A binder for this site on aspartate racemase faces a mixed surface of helices and loops, where nonpolar side chains lie among charged and polar ones. Covering nonpolar groups can pay, but stripping water from a polar group is costly unless it finds a new partner.

Target sequence: MIEETAKETRKGIPQIRKVGLLASIGVYKTKIYHRHFKKFNIEVISPGEKDKEEVMKVIYAIKAGDLSEEIKRNILKIAQKLIDKGAEAIIAGCTEIPLILKEGDVSVPIIDPTQILAKVAVQKAKI

Starting nanobody (VHH): QVQLQESGGGLVQAGGSLRLSCAASGSSIKDKAVGWYRQAPGKEREFVAAIARFGITNYADSVKGRFTISRDNAKNTVYLQMNSLKPEDTAVYYCAVLRSVGEGLPYWGQGTQVTVSS

Backbone model:
Amino acid sequence: MIEETAKETRKGIPQIRKVGLLASIGVYKTKIYHRHFKKFNIEVISPGEKDKEEVMKVIYAIKAGDLSEEIKRNILKIAQKLIDKGAEAIIAGCTEIPLILKEGDVSVPIIDPTQILAKVAVQKAKI
Amino acid sequence: QVQLQESGGGLVQAGGSLRLSCAASGSSIKDKAVGWYRQAPGKEREFVAAIARFGITNYADSVKGRFTISRDNAKNTVYLQMNSLKPEDTAVYYCAVLRSVGEGLPYWGQGTQVTVSS
Repeated sequence: MIEETAKETRKGIPQIRKVGLLASIGVYKTKIYHRHFKKFNIEVISPGEKDKEEVMKVIYAIKAGDLSEEIKRNILKIAQKLIDKGAEAIIAGCTEIPLILKEGDVSVPIIDPTQILAKVAVQKAKI
Repeated sequence: QVQLQESGGGLVQAGGSLRLSCAASGSSIKDKAVGWYRQAPGKEREFVAAIARFGITNYADSVKGRFTISRDNAKNTVYLQMNSLKPEDTAVYYCAVLRSVGEGLPYWGQGTQVTVSS
């Protein structure tokens, strides 16, 4: 899954060098995105420690059904900080993030690993 | 399918200004992020500026303070105001509708030439 995401990211944005990751605390600790994206010469940048805690709060709020403008503003702030640090795309590193952070909300492409994997599986089934 | 047409390029002296337009047709871009990119001969295409659906902007460091991206959703058009132009800004400028990775390639325009003379 993650390696296929990195492959499709390089393919879709050939000159990309940096991506920002929005994910759970556990995902950051594993560094699974960092390891797989490094194979394609793509740096993965994470939020600062306080902002990682804030992403986790957004995830839990979404799980509880909170899709308010406040929750959206909170995740947009963190995404923008990653973009300001040079992120050229944002990875939606858990299934909750795409529910509130939509294509067009930020000035860089969104990378949704679940959507990428589903699209790749459909393409392979047709061949 | 969205189709993009860039216009407003040309020859200008260093220190001058140009305004590029990216007119979209076939579908609305009001809910899309739109970016400007440029490619000088023998170089890779590089990011210049982008604008999100609600107006948040992002600029390459090389153009900050000189270039301004804006949008007019009623005209289905995105603009790049380029001030204080330098010879190193010489390139073909492309607009693109940004898409999620895996959705396919971005929708690109055909490009407009900007040439900045010393």

All structures and outcomes here are computed, so each statement about binding is a prediction from a modeled interface, not a measurement. Numbering runs sequentially along each chain and follows no antibody scheme. Every substitution is in the binder, and each candidate is compared with the reference, the best design so far.

## Candidate 1: Ala52Leu

With Ala52Leu in CDR2, predicted binding is weaker, and the starting design remains the reference. The alanine lies against target Val106 and Ser107. The leucine variant cannot be placed reliably, so crowding by the larger side chain is only a possibility.

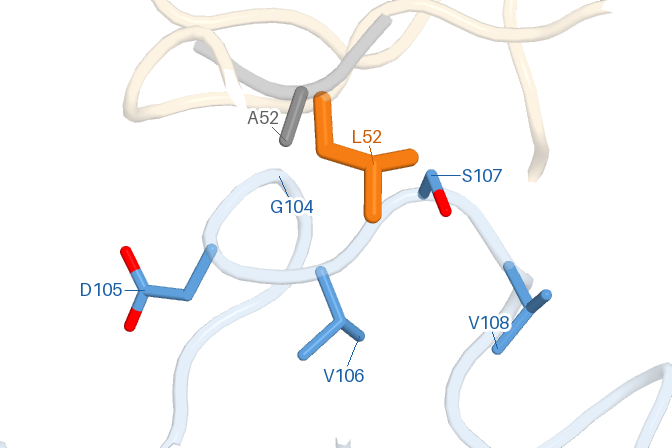
Ala52Leu laid onto the earlier design's pose near target Val106 and Ser107, with the old side chain gray, the new one orange and target residues blue. In every panel, a dashed line is a polar contact in that particular model; some don't hold up in repeat predictions, and the text doesn't count them.

## Candidate 2: Leu98Phe/Pro106Leu

Leu98Phe/Pro106Leu, both in CDR3, sends computed binding sharply up and becomes the reference. Leu98 only grazed target Glu103, Ser107 and Val108, whereas Phe98 rests against Ser107, Val108 and Pro109. Pro106 had no lasting contact, and Leu106 brushes target Gly12, Ile13, Pro14 and Pro109.

Elsewhere, binder Lys32 forms a salt bridge with target Glu103, binder Arg45 meets target Pro14, and binder Leu105 meets target Ile13. Binder Val101 loses its backbone hydrogen bond to target Ile110 and its contact with Ile111. Better nonpolar coverage plausibly outweighs those losses, but neither substitution can be credited alone.

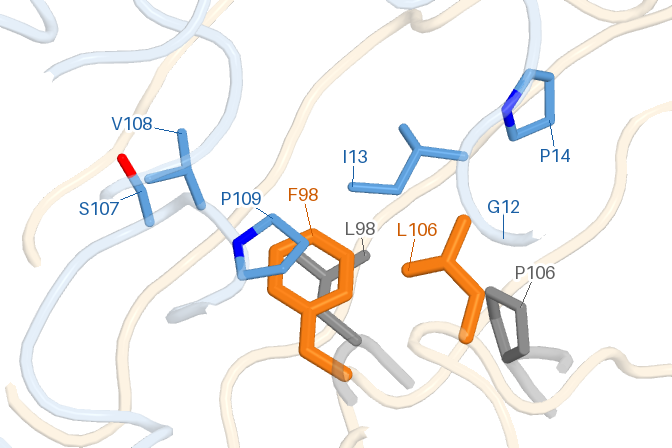
Leu98Phe/Pro106Leu with target Gly12, Ile13, Pro14, Ser107, Val108 and Pro109.

## Candidate 3: Ala52Tyr

Ala52Tyr in CDR2 is computed to be strongly unfavorable and is dropped. Where alanine touched target Val106 and Ser107, tyrosine hydrogen-bonds to target Glu103 and lies along Ser107, Val108 and Pro109. These contacts belong to a different pose, however. Together with the leucine result, this suggests that the original arrangement has little room here.

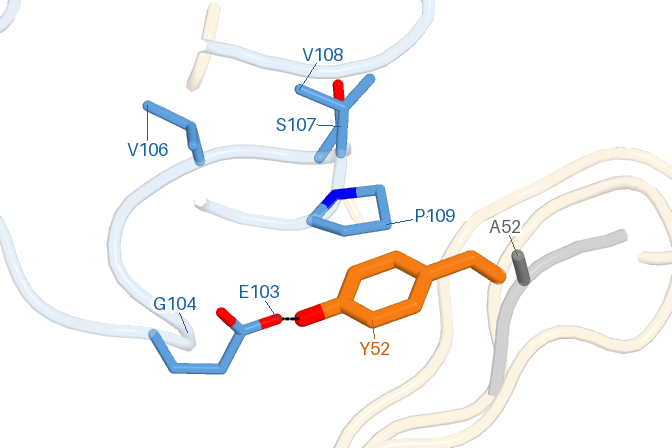
Ala52Tyr near target Glu103 and Val106 through Pro109, with the old binder laid onto the new pose.

## Candidate 4: Ala50Asn

Predicted affinity is far lower with Ala50Asn in CDR2, so alanine stays. Its methyl group sits against target Ser107. An amide might seem a natural partner for serine, but it also needs more space and suitable hydrogen-bond geometry. No dependable pose emerges to show which matters.

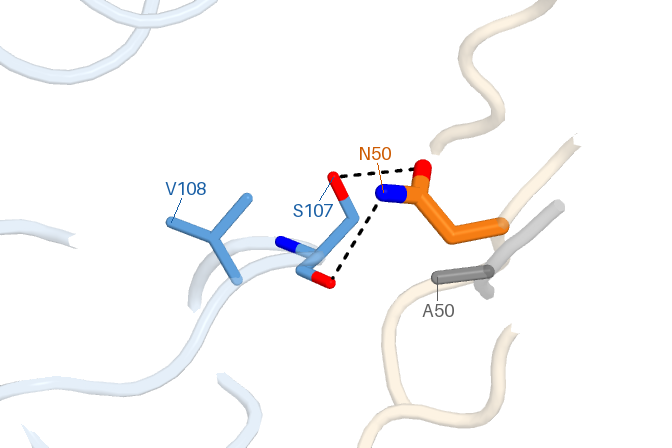
Ala50Asn beside target Ser107 and Val108.

## Candidate 5: Leu105Phe

Leu105Phe in CDR3 has a positive predicted effect and is carried forward. Leucine contacted target Ile13, while phenylalanine spreads across Glu8, Thr9, Gly12, Ile13 and Ile111. The ring probably suits this patch because it can cover the isoleucines and lie close to the helix at glycine, which has no side chain. The gain comes despite losing the salt bridge from binder Lys32 to target Glu103.

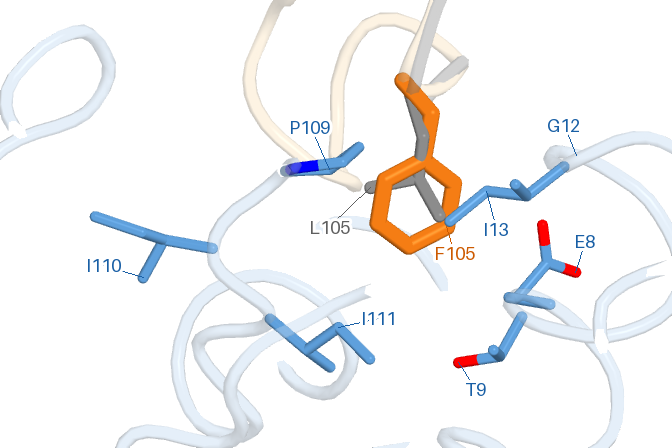
Leu105Phe with target Glu8, Thr9, Gly12, Ile13 and Ile111.

## Candidate 6: Asn58Ser

Computed binding goes down with Asn58Ser in CDR2, and the reference is unchanged. Asparagine lightly touched target Ile83, Ser107 and Val108, whereas serine makes a hydrogen bond to Ser107. The contacts do not clearly explain the decline, though a bond that merely replaces one to water may add little.

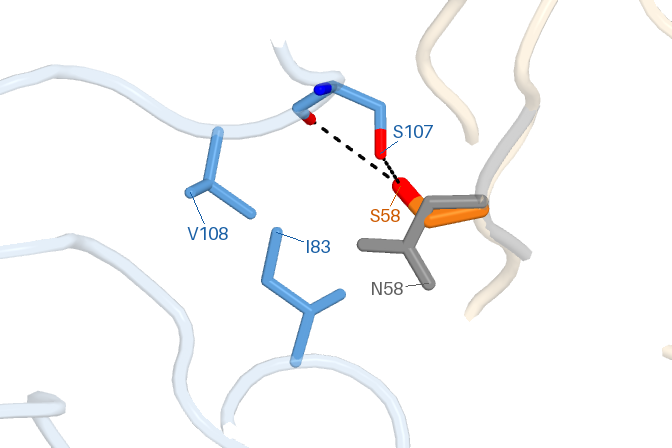
Asn58Ser near target Ile83, Ser107 and Val108.

## Candidate 7: Phe98Asp

Phe98Asp in CDR3 makes predicted binding much weaker and is discarded. The ring covered target Ser107, Val108 and Pro109, and the aspartate variant has no trustworthy pose. A short, charged side chain is probably a poor substitute over valine and proline, which offer no compensation for dehydrating a carboxylate.

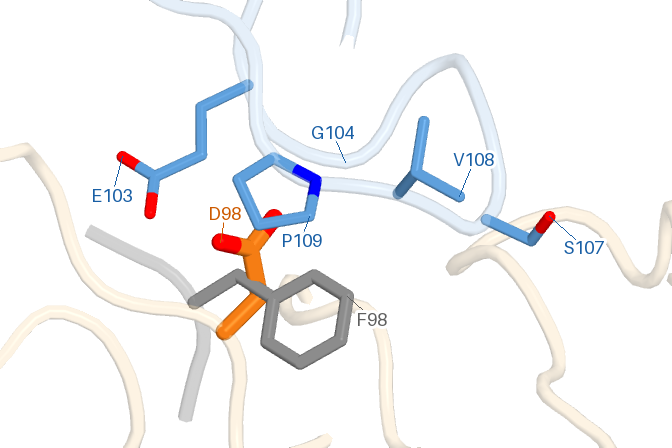
Phe98Asp near target Glu103, Ser107, Val108 and Pro109.

## Candidate 8: Phe105Asn/Leu106Tyr

The predicted effect of Phe105Asn/Leu106Tyr in CDR3 is strongly negative, and neither substitution is kept. Asn105 only skims target Gly12, abandoning the rest of the ring's patch. Leu106 lay against target Pro14 in the reference, whereas Tyr106 just brushes Pro109.

Binder Tyr37 and Arg45 also leave target Pro14, and binder Val101 leaves target Gln115, although binder Ala33 now meets target Ser107. Lost nonpolar coverage is a likely cause, but the blame cannot be divided between the substitutions.

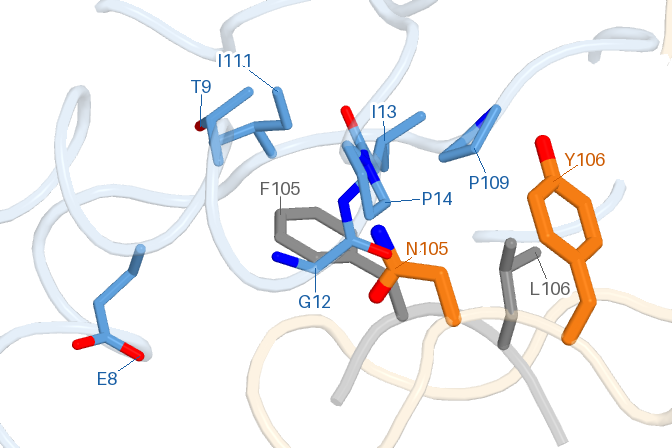
Phe105Asn/Leu106Tyr with target Glu8, Thr9, Gly12, Ile13, Pro14, Pro109 and Ile111.

## Candidate 9: Phe105Glu

With Phe105Glu in CDR3, computed binding falls steeply, so phenylalanine stays. The complex is too uncertain for new contacts to be read. The old ones suggest a reason: the ring's place beside target Ile13, Ile111 and acidic Glu8 would be inhospitable to a negative charge.

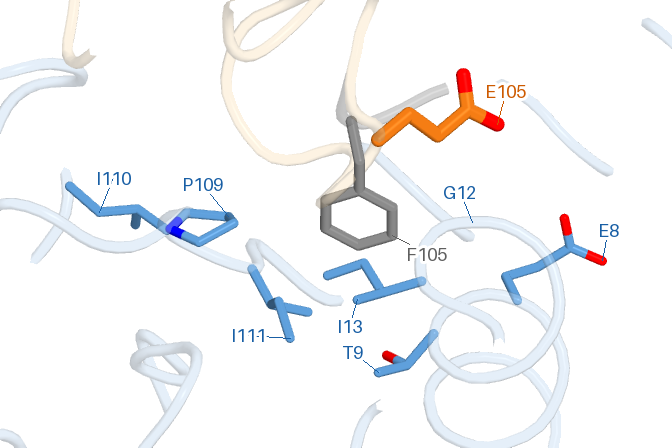
Phe105Glu near target Glu8, Thr9, Gly12, Ile13 and Ile111.

## Candidate 10: Val101Ile

Predicted affinity is higher with Val101Ile in CDR3, which becomes the reference. Isoleucine keeps valine's contacts with target Gln115 and Ile116 and also reaches Thr5 and Glu8. Its extra carbon appears to fill space between these helical stretches while preserving valine's branched, nonpolar character. Meanwhile, binder Phe98 loses contact with target Ser107.

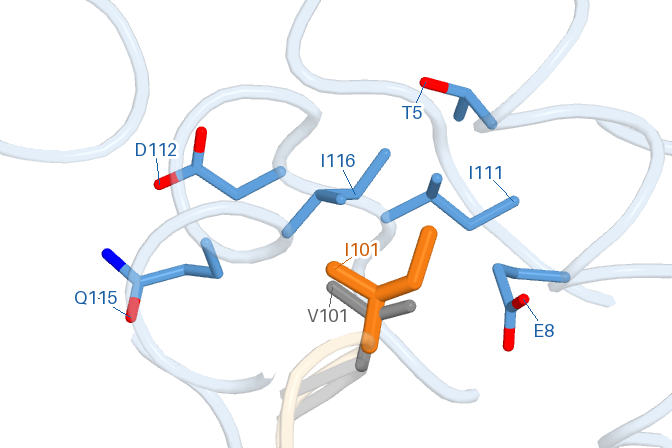
Val101Ile with target Thr5, Glu8, Gln115 and Ile116.

## Candidate 11: Gly102Ala

Gly102Ala in CDR3 leaves predicted binding about the same, and glycine is retained. Both residues make only glancing contact with target Gln115 and Lys119. The added methyl group seems to find little to cover and nothing to collide with.

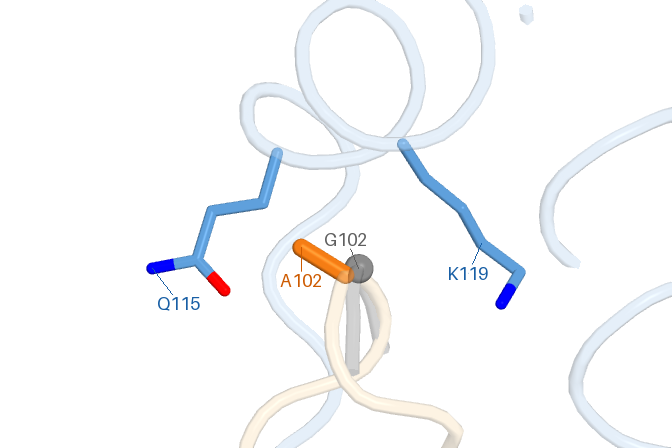
Gly102Ala near target Gln115 and Lys119.

## Candidate 12: Phe105Pro

Phe105Pro in CDR3 is computed to be highly unfavorable and is set aside. Proline keeps no lasting hold on the target, giving up the ring's patch around Ile13 and Ile111. Binder Tyr37 and Arg45 lose target Pro14, and Arg45 loses its backbone hydrogen bond with target Gln15.

New contacts from binder Phe98, Ser100 and Ile101 to target Ser107, Glu103 and Ile13, respectively, do not compensate. Nonpolar character alone seems insufficient: proline lacks the reach, and it may also distort the loop.

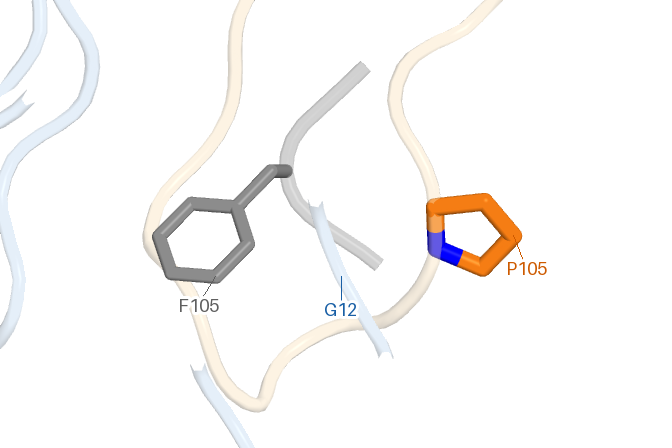
Phe105Pro near target Gly12, with the old binder laid onto the new pose.

## Candidate 13: Gly102Asn

Predicted affinity is essentially unchanged by Gly102Asn in CDR3, and the reference stands. Asparagine rests against target Lys119, which glycine only grazed, and binder Phe98 regains target Ser107. As with alanine, the result suggests a tolerant position at the interface edge, where added contact is worth little.

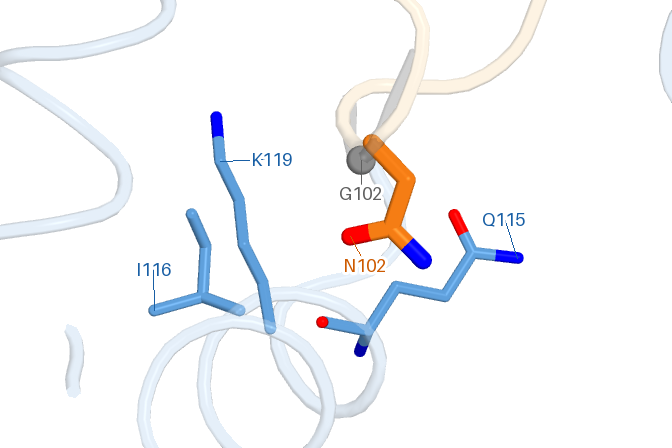
Gly102Asn near target Gln115, Ile116 and Lys119.

## Candidate 14: Ala50Thr

Computed binding drops a long way with Ala50Thr in CDR2, so it is not adopted. Threonine keeps alanine's contact with target Ser107 and adds a hydrogen bond to its backbone, while binder Glu44 gains one to target Gln15. Yet binder Ile101 loses target Thr5 and Glu8. Since asparagine also fares poorly here, extra bulk or polarity may disturb how the whole binder sits.

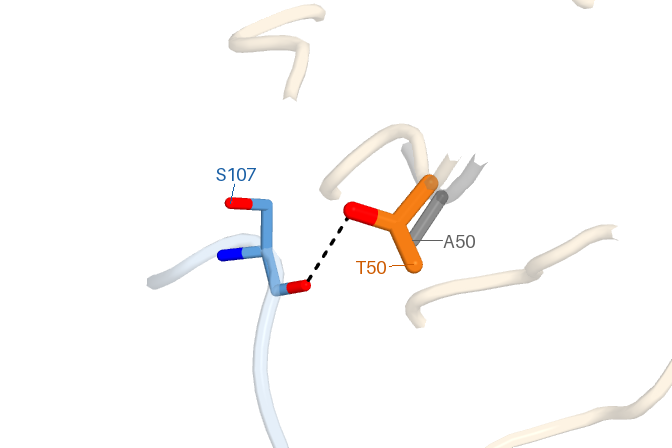
Ala50Thr beside target Ser107.

## Candidate 15: Arg53Met

Arg53Met in CDR2 gives far weaker predicted binding, and arginine is kept. Methionine preserves the contact and backbone-to-backbone hydrogen bond with target Gly104, but loses arginine's contact and salt bridge with Asp105. Binder Ile101 also leaves target Thr5 and Glu8, and binder Arg45 loses its bond with target Gln15.

In exchange, binder Lys32 pairs with target Glu103, and binder Ala52 and Phe98 touch target Ser107. The net loss suggests that the charge pair at Asp105 helps hold the wider interface in place.

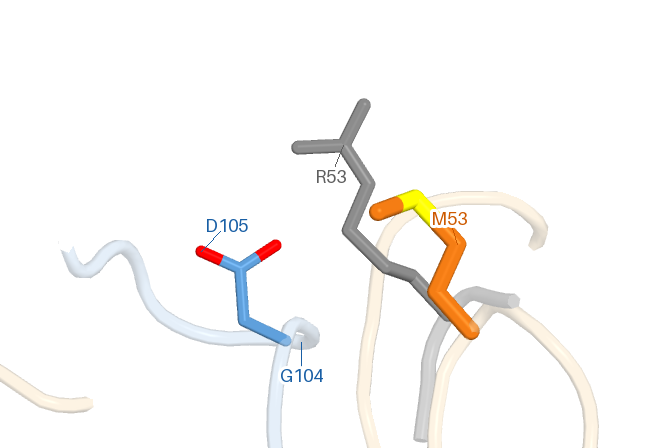
Arg53Met with target Gly104 and Asp105.

## What the predictions favor

The best design carries Leu98Phe/Val101Ile/Leu105Phe/Pro106Leu. Its modeled interface is confident, and its predicted binding is far stronger than that of the starting design.

Final sequence: QVQLQESGGGLVQAGGSLRLSCAASGSSIKDKAVGWYRQAPGKEREFVAAIARFGITNYADSVKGRFTISRDNAKNTVYLQMNSLKPEDTAVYYCAVFRSIGEGFLYWGQGTQVTVSS

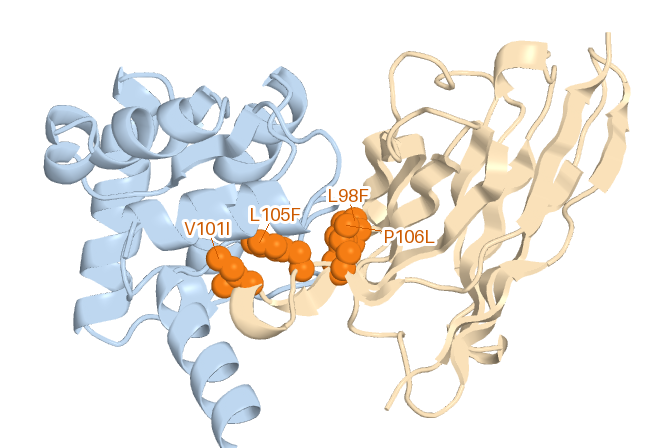
The whole final complex, with the target pale blue, the binder pale orange and side chains that differ from the start as orange spheres.

The predictions favor substantial nonpolar side chains in CDR3: phenylalanine at 98 over target Val108 and Pro109, isoleucine at 101 among target Thr5, Glu8, Gln115 and Ile116, and phenylalanine at 105 over the target's Ile13 and Ile111 patch. Binder Leu106 joins framework Tyr37, Arg45 and Trp108 around target Pro14, though its own contribution is never isolated.

In CDR2, they favor small alanines at 50 and 52 against target Ser107 and Val106, arginine at 53 opposite target Asp105, and asparagine over serine at 58. Binder position 102 accepts glycine, alanine or asparagine about equally.

The changes to avoid are enlarging binder positions 50 or 52, placing acidic residues at 98 or 105, putting proline at 105, and removing the charge at 53. A new hydrogen bond alone is no sign of improvement, since the computed gains here accompany broader nonpolar contact.